The target is thioredoxin from Candidatus Legionella polyplacis.

Target sequence: MYIKTLDDKNFDNELMNSNGFFLIDFWADWCNPCMALLPILEELSVEYKGVILFGKINVDINLDIPKRYNVMSIPTLILFKDGVLVDRKIGSVSKLDILNFIDLNR

Starting minibinder sequence: NEKEEINLIVYFRRSKKGEGKSLSVEAVGEDEAKDKEVAEKLKNIPVEDLTPETVVEEGREAVEEVYPDYEVVWVVIDEFEDGIDAQFPLRKKQ

Backbone model:
């Protein structure tokens, strides 16, 4: 629900204007585990509204940002704090795993 | 002359039997002999090292070695409690 759609053009501005944590999902339409992950992220975006920002970037139509962050697999979640990469998570994971990923980096 | 794109899926599973944990690897694609070769190369991953990161690194290397005329652009990772499914979409080079 509250997931920002990012692209090569807007990524830097959205990241720079984010204060605090920003969780970004790298995905593609043909990637089945990516599609399974999206509804979990939508739930979390509602639960963390005003606390954690959520974004997604389609790797089929945006080539620069995935390359910059060396994203080689999908789905990949990258967590930023104040515009700085703090951790990443590869593969489709449970809601609990995402909660733990966020909490470890609080 | 060959297919432009091939889809290879590698299934990694941890043993559920006994205390001795082991890794089971199966690969399913379009060439059974090559797929078995990929699986054999990847059985060498210690079961305690089975992570999405290791699968991406070791899997891409093994797949590109067995399919040298193809490249892996993306690795699709689906993780479960008892294993990992890794999909390797292969695109023909040139």
């Amino acid at each position: 629900m509250y997931i920002k759609t990012l692209d090569d053009k807007n990524f830097d501005n959205e990241l720079m204007n984010s204060n605090g944590f920003f969780l970004i999902d790298f995905w593609a339409d043909w990637c089945n585990p990516c599609m399974a992950l999206l509804p979990i992220l939508e739930e979390l975006s509602v639960e963390y509204k005003g606390v954690i920002l959520f974004g997604k970037i389609n790797v089929d139509i945006n080539l620069d940002i995935p390359k910059r962050y060396n994203v080689m697999s999908i789905p990949t979640l990258i967590l930023f704090k104040d515009g700085v990469l703090v951790d990443r998570k590869i593969g489709s994971v449970s809601k609990l795993d995402i909660l733990n990923f966020i909490d470890l980096n609080r | 002359n060959e297919k432009e794109e091939i889809n290879l899926i590698v299934y990694f599973r941890r043993s559920k039997k006994g205390e001795g944990k082991s890794l089971s690897v199966e690969a399913v694609g379009e060439d059974e002999a090559k797929d078995k070769e990929v699986a054999e190369k990847l059985k060498n991953i210690p079961v305690e090292d089975l992570t999405p990161e290791t699968v991406v690194e070791e899997g891409r290397e093994a797949v590109e070695e067995v399919y040298p005329d193809y490249e892996v652009v993306w690795v699709v990772i689906d993780e479960f409690e008892d294993g990992i499914d890794a999909q390797f979409p292969l695109r023909k080079k040139q």

All structures and binding outcomes here are computed predictions, not measurements.

## Candidate 1: V76S

If the binder is given the replacement V76S, it is predicted to bind the target far less strongly. V76, in the binder's third strand, rests against the target's W30, P33 and I74. Serine keeps only W30, which the binder's Q87 now also reaches. A small polar side chain probably covers this hydrophobic patch poorly. The starting sequence remains the best design so far.

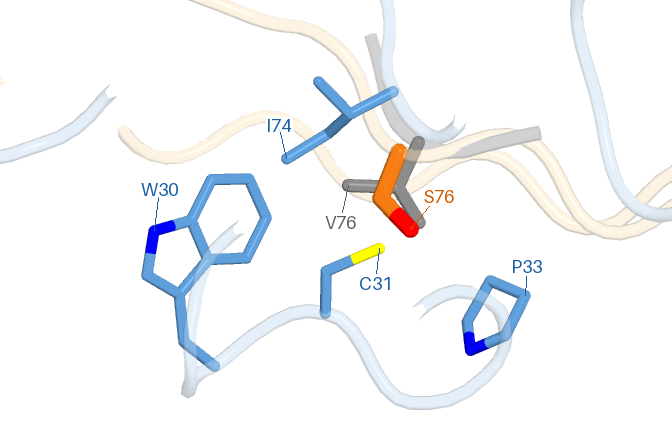
V76S near target W30, C31, P33 and I74, with the old side chain in gray, the new one in orange and target residues in blue. Throughout, dashed lines are the polar contacts of just the one model drawn; some don't hold up in repeat predictions, and the text doesn't count them.

## Candidate 2: V75A and E79K

Binding with V75A and E79K is predicted to hold at about the same level. Both positions lie in the third strand. Like valine, A75 forms backbone hydrogen bonds with the target's M72 and I74 and touches its S73. This is strand-like pairing, which does not directly use the side chain. E79 only grazes the target's I90 and S92, whereas K79 makes a backbone hydrogen bond to S92. The two replacements may each matter little, or they may cancel. Neither is kept.

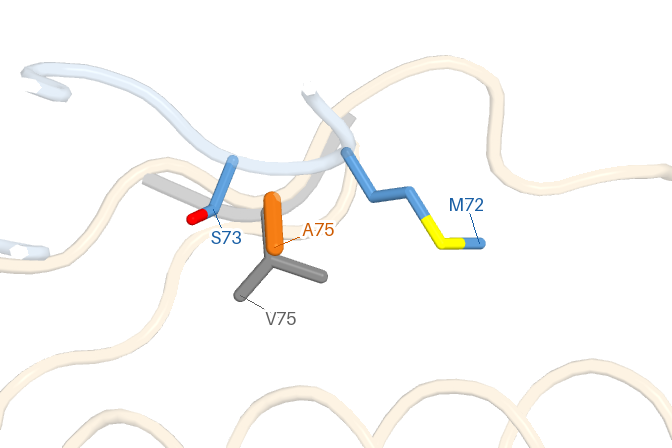
V75A beside target M72 and S73.

## Candidate 3: E53P and V76S

Together, E53P and V76S lower the predicted affinity sharply. E53, in the binder's second helix, lies against the target's I90, and proline makes no lasting contact in its place. Nearby, the binder's P52 loses target I90 and its R60 loses target M72, perhaps because proline disturbs the helix. S76 touches the target's W30 and C31 but gives up P33 and I74, and the binder's Q87 again reaches W30. Since V76S is very costly alone, the share due to E53P is unclear. Both are dropped.

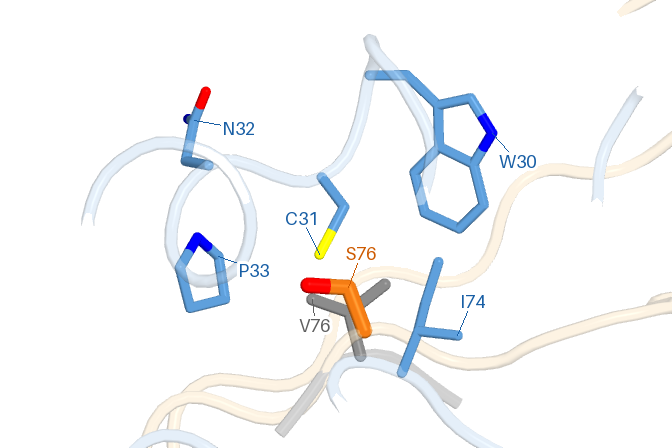
V76S among target W30, C31, N32, P33 and I74.

## Candidate 4: I77V

When I77V is introduced into the best design so far, modelled binding is left essentially unchanged. The binder's I77, in the third strand, pairs its backbone with the target's I74 and S92 and sets its side chain against I90 and G91. Valine preserves all of this. It is also hydrophobic and branched at the beta carbon, a shape that suits strands, so the extra carbon of isoleucine seems dispensable. With no gain, I77 stays.

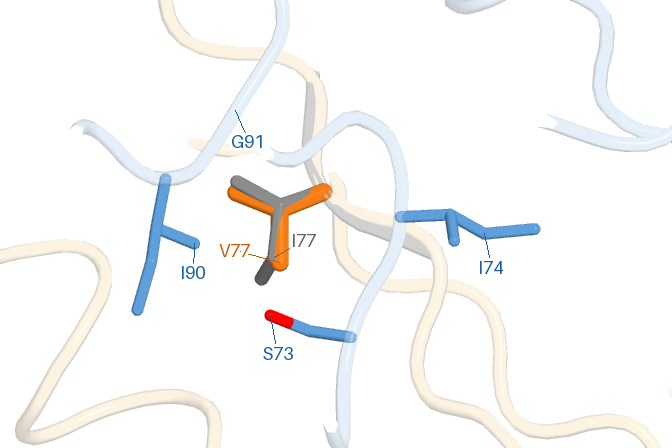
I77V near target S73, I74, I90 and G91.

## Candidate 5: I77F

The I77F variant is set against the best design so far, and its predicted binding is far inferior. The binder can no longer be placed reliably on the target, so there are no new contacts to interpret. Isoleucine sits against the target's I90 and G91, right beside its own backbone hydrogen bonds. A plausible reading is that an aromatic ring cannot fit there without pushing the backbones apart. I77 is retained.

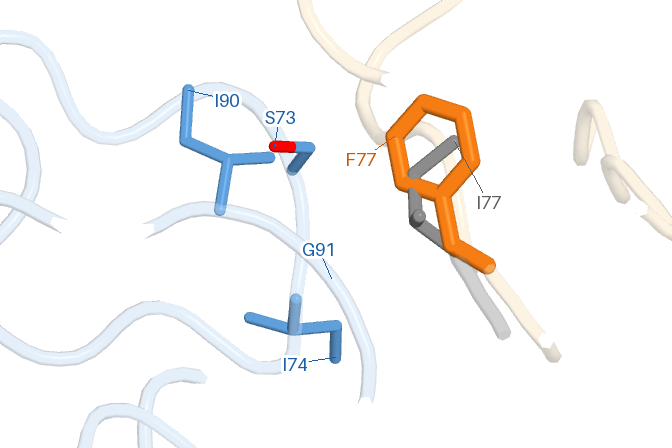
I77F with target S73, I74, I90 and G91.

## Candidate 6: V56A and V76N

If the binder carries V56A and V76N, it is expected to bind much less strongly. Again, no dependable bound arrangement emerges. V56, in the second helix, had touched the target's S73, and V76 had covered its W30, P33 and I74. A polar asparagine on that patch could fare as serine does, but the smaller side chain at position 56 may also contribute. Neither replacement is carried forward.

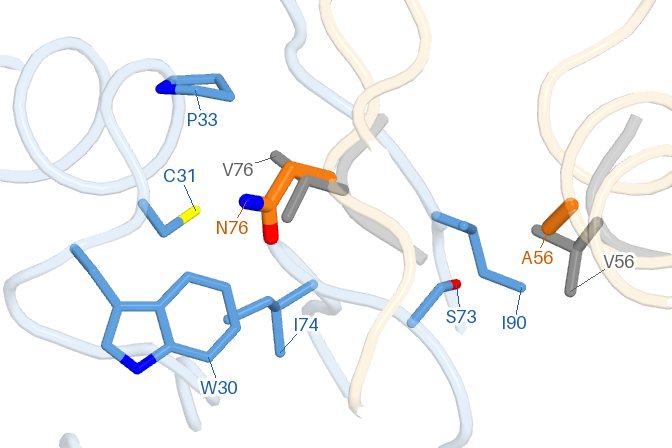
V76N and V56A, with target W30, C31, P33, S73, I74 and I90.

## Candidate 7: V75I and E79K

Predicted binding with V75I and E79K improves. I75 keeps the backbone hydrogen bonds to the target's M72 and I74 and the contact with S73. K79 again forms a backbone hydrogen bond to target S92, which glutamate only brushed.

Candidate 2 differs from this one only in having alanine at position 75, which suggests that isoleucine is the better partner for K79. Its contacts are the same, so the advantage may lie in fuller coverage of target S73 or a steadier strand. Neither replacement is tried alone, and the pair goes forward as the best design so far.

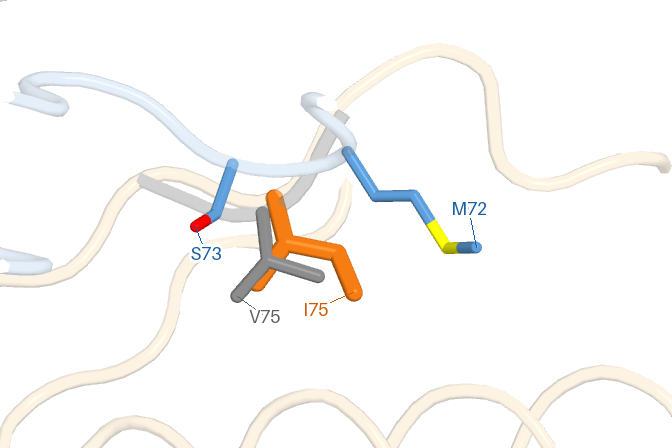
V75I beside target M72 and S73.

## Candidate 8: V76M

V76M greatly lowers this binder's computed affinity. Methionine touches the target's W30, C31 and P33 but loses the contact that valine has with I74. Hydrophobic character is apparently not enough at this position. Both serine and methionine lose target I74, so valine's short, branched shape may be what lets it fill the patch close to the paired backbones. V76 stays.

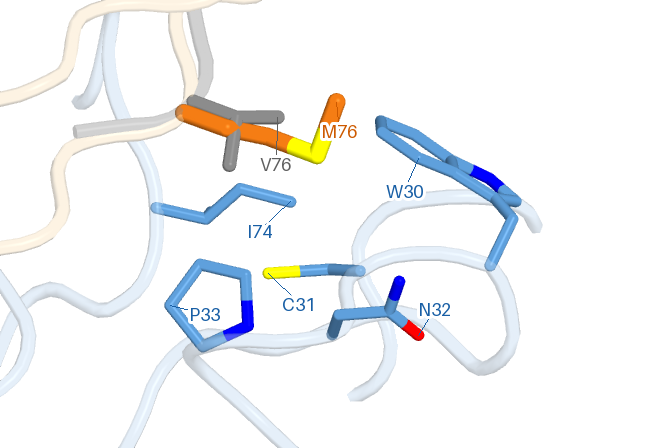
V76M among target W30, C31, N32, P33 and I74.

## Candidate 9: D78L

When D78L is introduced, predicted binding to the target stays about the same. D78, in the third strand, touches the target's P33 and hydrogen bonds to its S92. Leucine keeps P33 but loses the hydrogen bond. Elsewhere, the binder's W74 picks up target P66, while its I77 slips off target I90. Either the hydrogen bond is worth little, or a more hydrophobic contact with P33 makes up for it. D78L is not adopted.

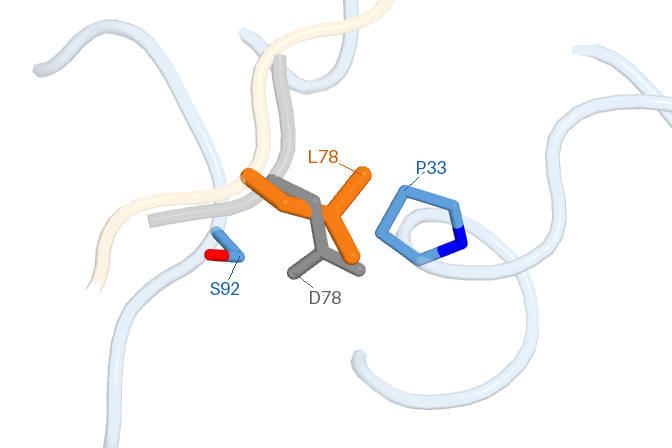
D78L with target P33 and S92.

## Candidate 10: P52D and V56K

Compared with the best design so far, the variant with P52D and V56K is far inferior in modelled binding. Both positions are in the second helix. D52 still touches the target's I90, and K56, like valine in this design, only skims S73 and I90. The binder's E53 and I77 both lose target I90, while its K79 gains a hydrogen bond to the I90 backbone and a contact with G91. Charged groups near a hydrophobic side chain may be unfavorable, though the two replacements cannot be judged separately. Both are discarded.

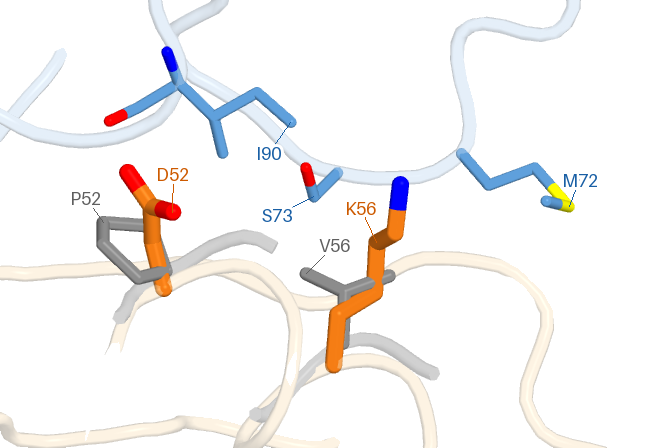
V56K and P52D near target M72, S73 and I90.

## Candidate 11: I75F

If the binder is given I75F, it is predicted to bind far less strongly. Phenylalanine keeps the backbone hydrogen bonds to the target's M72 and I74 and the contact with S73, and it also leans against M72. The binder's I77 loses target I90, but that happens with D78L too, at no clear cost, so the contacts do not fully explain the drop. The ring may be too bulky for a position that accepts alanine, valine and isoleucine. I75 stays.

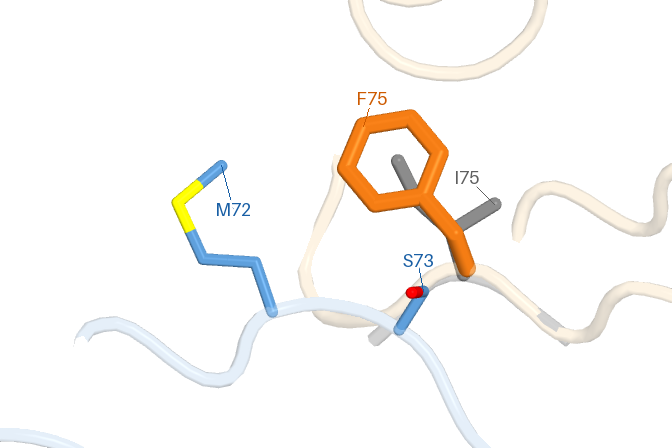
I75F beside target M72 and S73.

## Candidate 12: I77A and K79Q

Binding with I77A and K79Q is expected to worsen greatly. A77 retains the backbone hydrogen bonds to the target's I74 and S92 but no longer reaches I90 or G91. Q79 keeps the backbone hydrogen bond to S92 that lysine makes. The binder's V56 settles against target S73 and its W74 gains target P66, without making up the loss. Space left empty by alanine is the likelier cause, although an effect of K79Q cannot be excluded. Neither is kept.

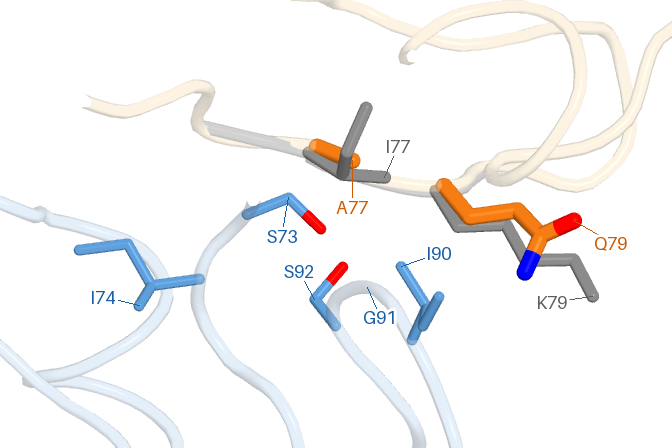
I77A and K79Q with target S73, I74, I90, G91 and S92.

## Candidate 13: P52W

P52W reduces the predicted affinity by a wide margin. Tryptophan touches the target's I90 as proline does, but the binder's E53 and I77 both lose that residue. The binder's K79 gains target G91 and a hydrogen bond to the I90 backbone, and its W74 gains target P66. The shifts around I90 resemble those in candidate 10, despite very different chemistry at position 52. This suggests that the compact, rigid proline helps seat the helix against the target. P52 is retained.

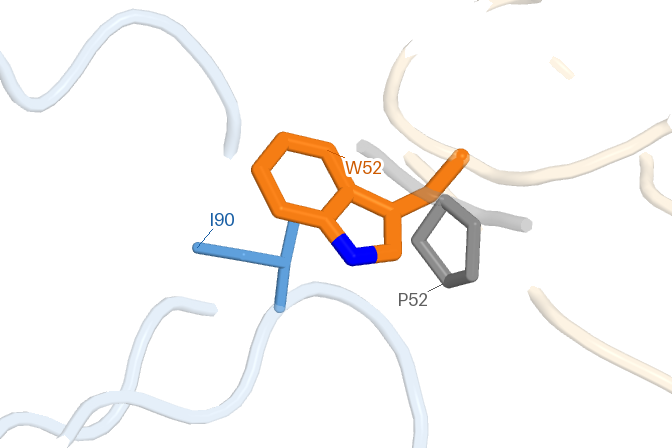
P52W beside target I90.

## Candidate 14: V56L and I77F

When V56L and I77F are introduced together, computed binding is severely weakened. L56 makes only glancing contact with the target's M72, S73 and I90, adding little to valine. F77 lies against target S73 and I90 and keeps its backbone pairing with I74, but it loses G91 and the hydrogen bond to S92. The binder's I75 also loses target S73. This fits the idea from candidate 5 that the ring pries the backbones apart, while the effect of V56L remains unknown. Both are dropped.

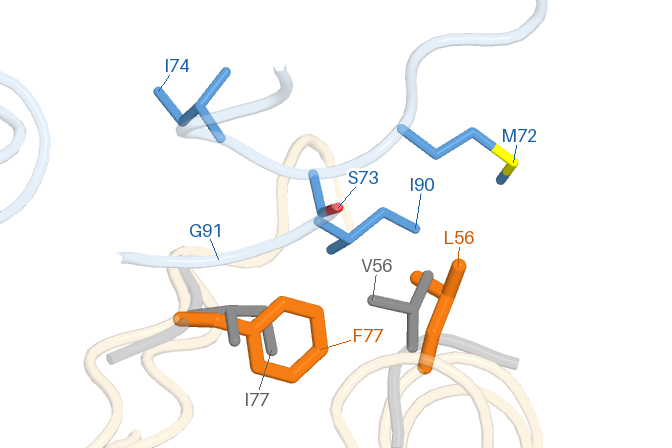
I77F and V56L with target M72, S73, I74, I90 and G91.

## Candidate 15: P52R and E53S

The variant with P52R and E53S is set against the best design so far, and its predicted binding is much poorer. R52 touches the target's I90 and adds hydrogen bonds to the backbone of I90 and S92. S53 makes only faint contact with I90, where glutamate lay against it, and the binder's I77 loses I90 as well. The new hydrogen bonds seem not to repay the loss of proline and the looser fit, though neither replacement is isolated here. The pair is not carried forward.

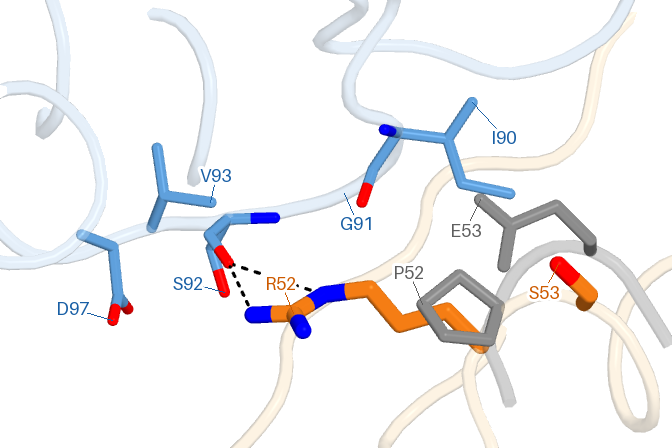
P52R and E53S near target I90, G91, S92, V93 and D97.

## Candidate 16: P89Q

If the binder is given P89Q, it is predicted to bind the target more strongly. Position 89, in the binder's fourth strand, touches the target's W30 as either proline or glutamine, so the contacts do not account for the gain. Glutamine may lie better along the tryptophan ring, or its backbone NH, which proline lacks, may steady the strand. P89Q is kept.

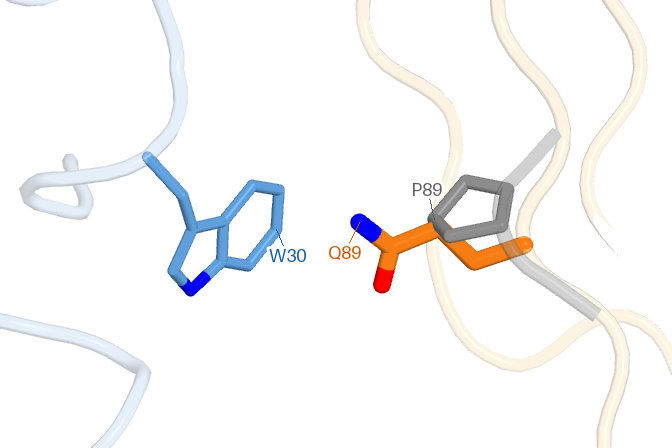
P89Q beside target W30.

## Final design

The best design overall carries V75I, E79K and P89Q. It is predicted to bind far better than the starting minibinder, and its interface is modelled with confidence.

Final sequence: NEKEEINLIVYFRRSKKGEGKSLSVEAVGEDEAKDKEVAEKLKNIPVEDLTPETVVEEGREAVEEVYPDYEVVWIVIDKFEDGIDAQFQLRKKQ

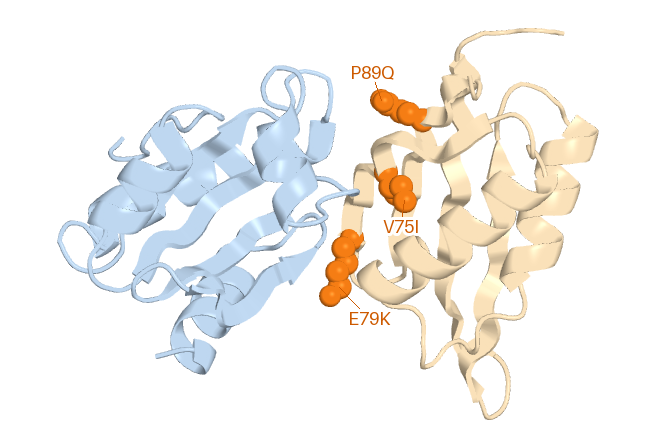
The whole final complex, with the target in pale blue, the binder in pale orange and the side chains that differ from the start as orange spheres.

## What the predictions favor

The predictions favor a binder strand that pairs its backbone with the target's M72, I74 and S92 and carries compact, branched hydrophobic side chains at positions 75 to 77. Isoleucine does best at 75, alongside K79, whose own contribution is untested. Valine suits 76, facing the target's W30, C31, P33 and I74. Isoleucine or valine suits 77, facing the target's I90 and G91. Position 78 accepts either aspartate or leucine.

Around this core, the binder's W74 spans the target's W30, V59 and V71 to I74, and its R60 lies against target M72, though neither position is varied. Proline is favored at binder position 52, against target I90, and glutamine at 89, against target W30.

The predictions disfavor phenylalanine at 75 or 77, serine or methionine at 76, and tryptophan at 52. Alanine at 77, asparagine at 76 and charged residues at 52 also look unfavorable, but they appear only alongside other replacements. Added hydrogen bonds at the edge of the site do not appear to compensate for a poorer fit along the paired strand and around target I90.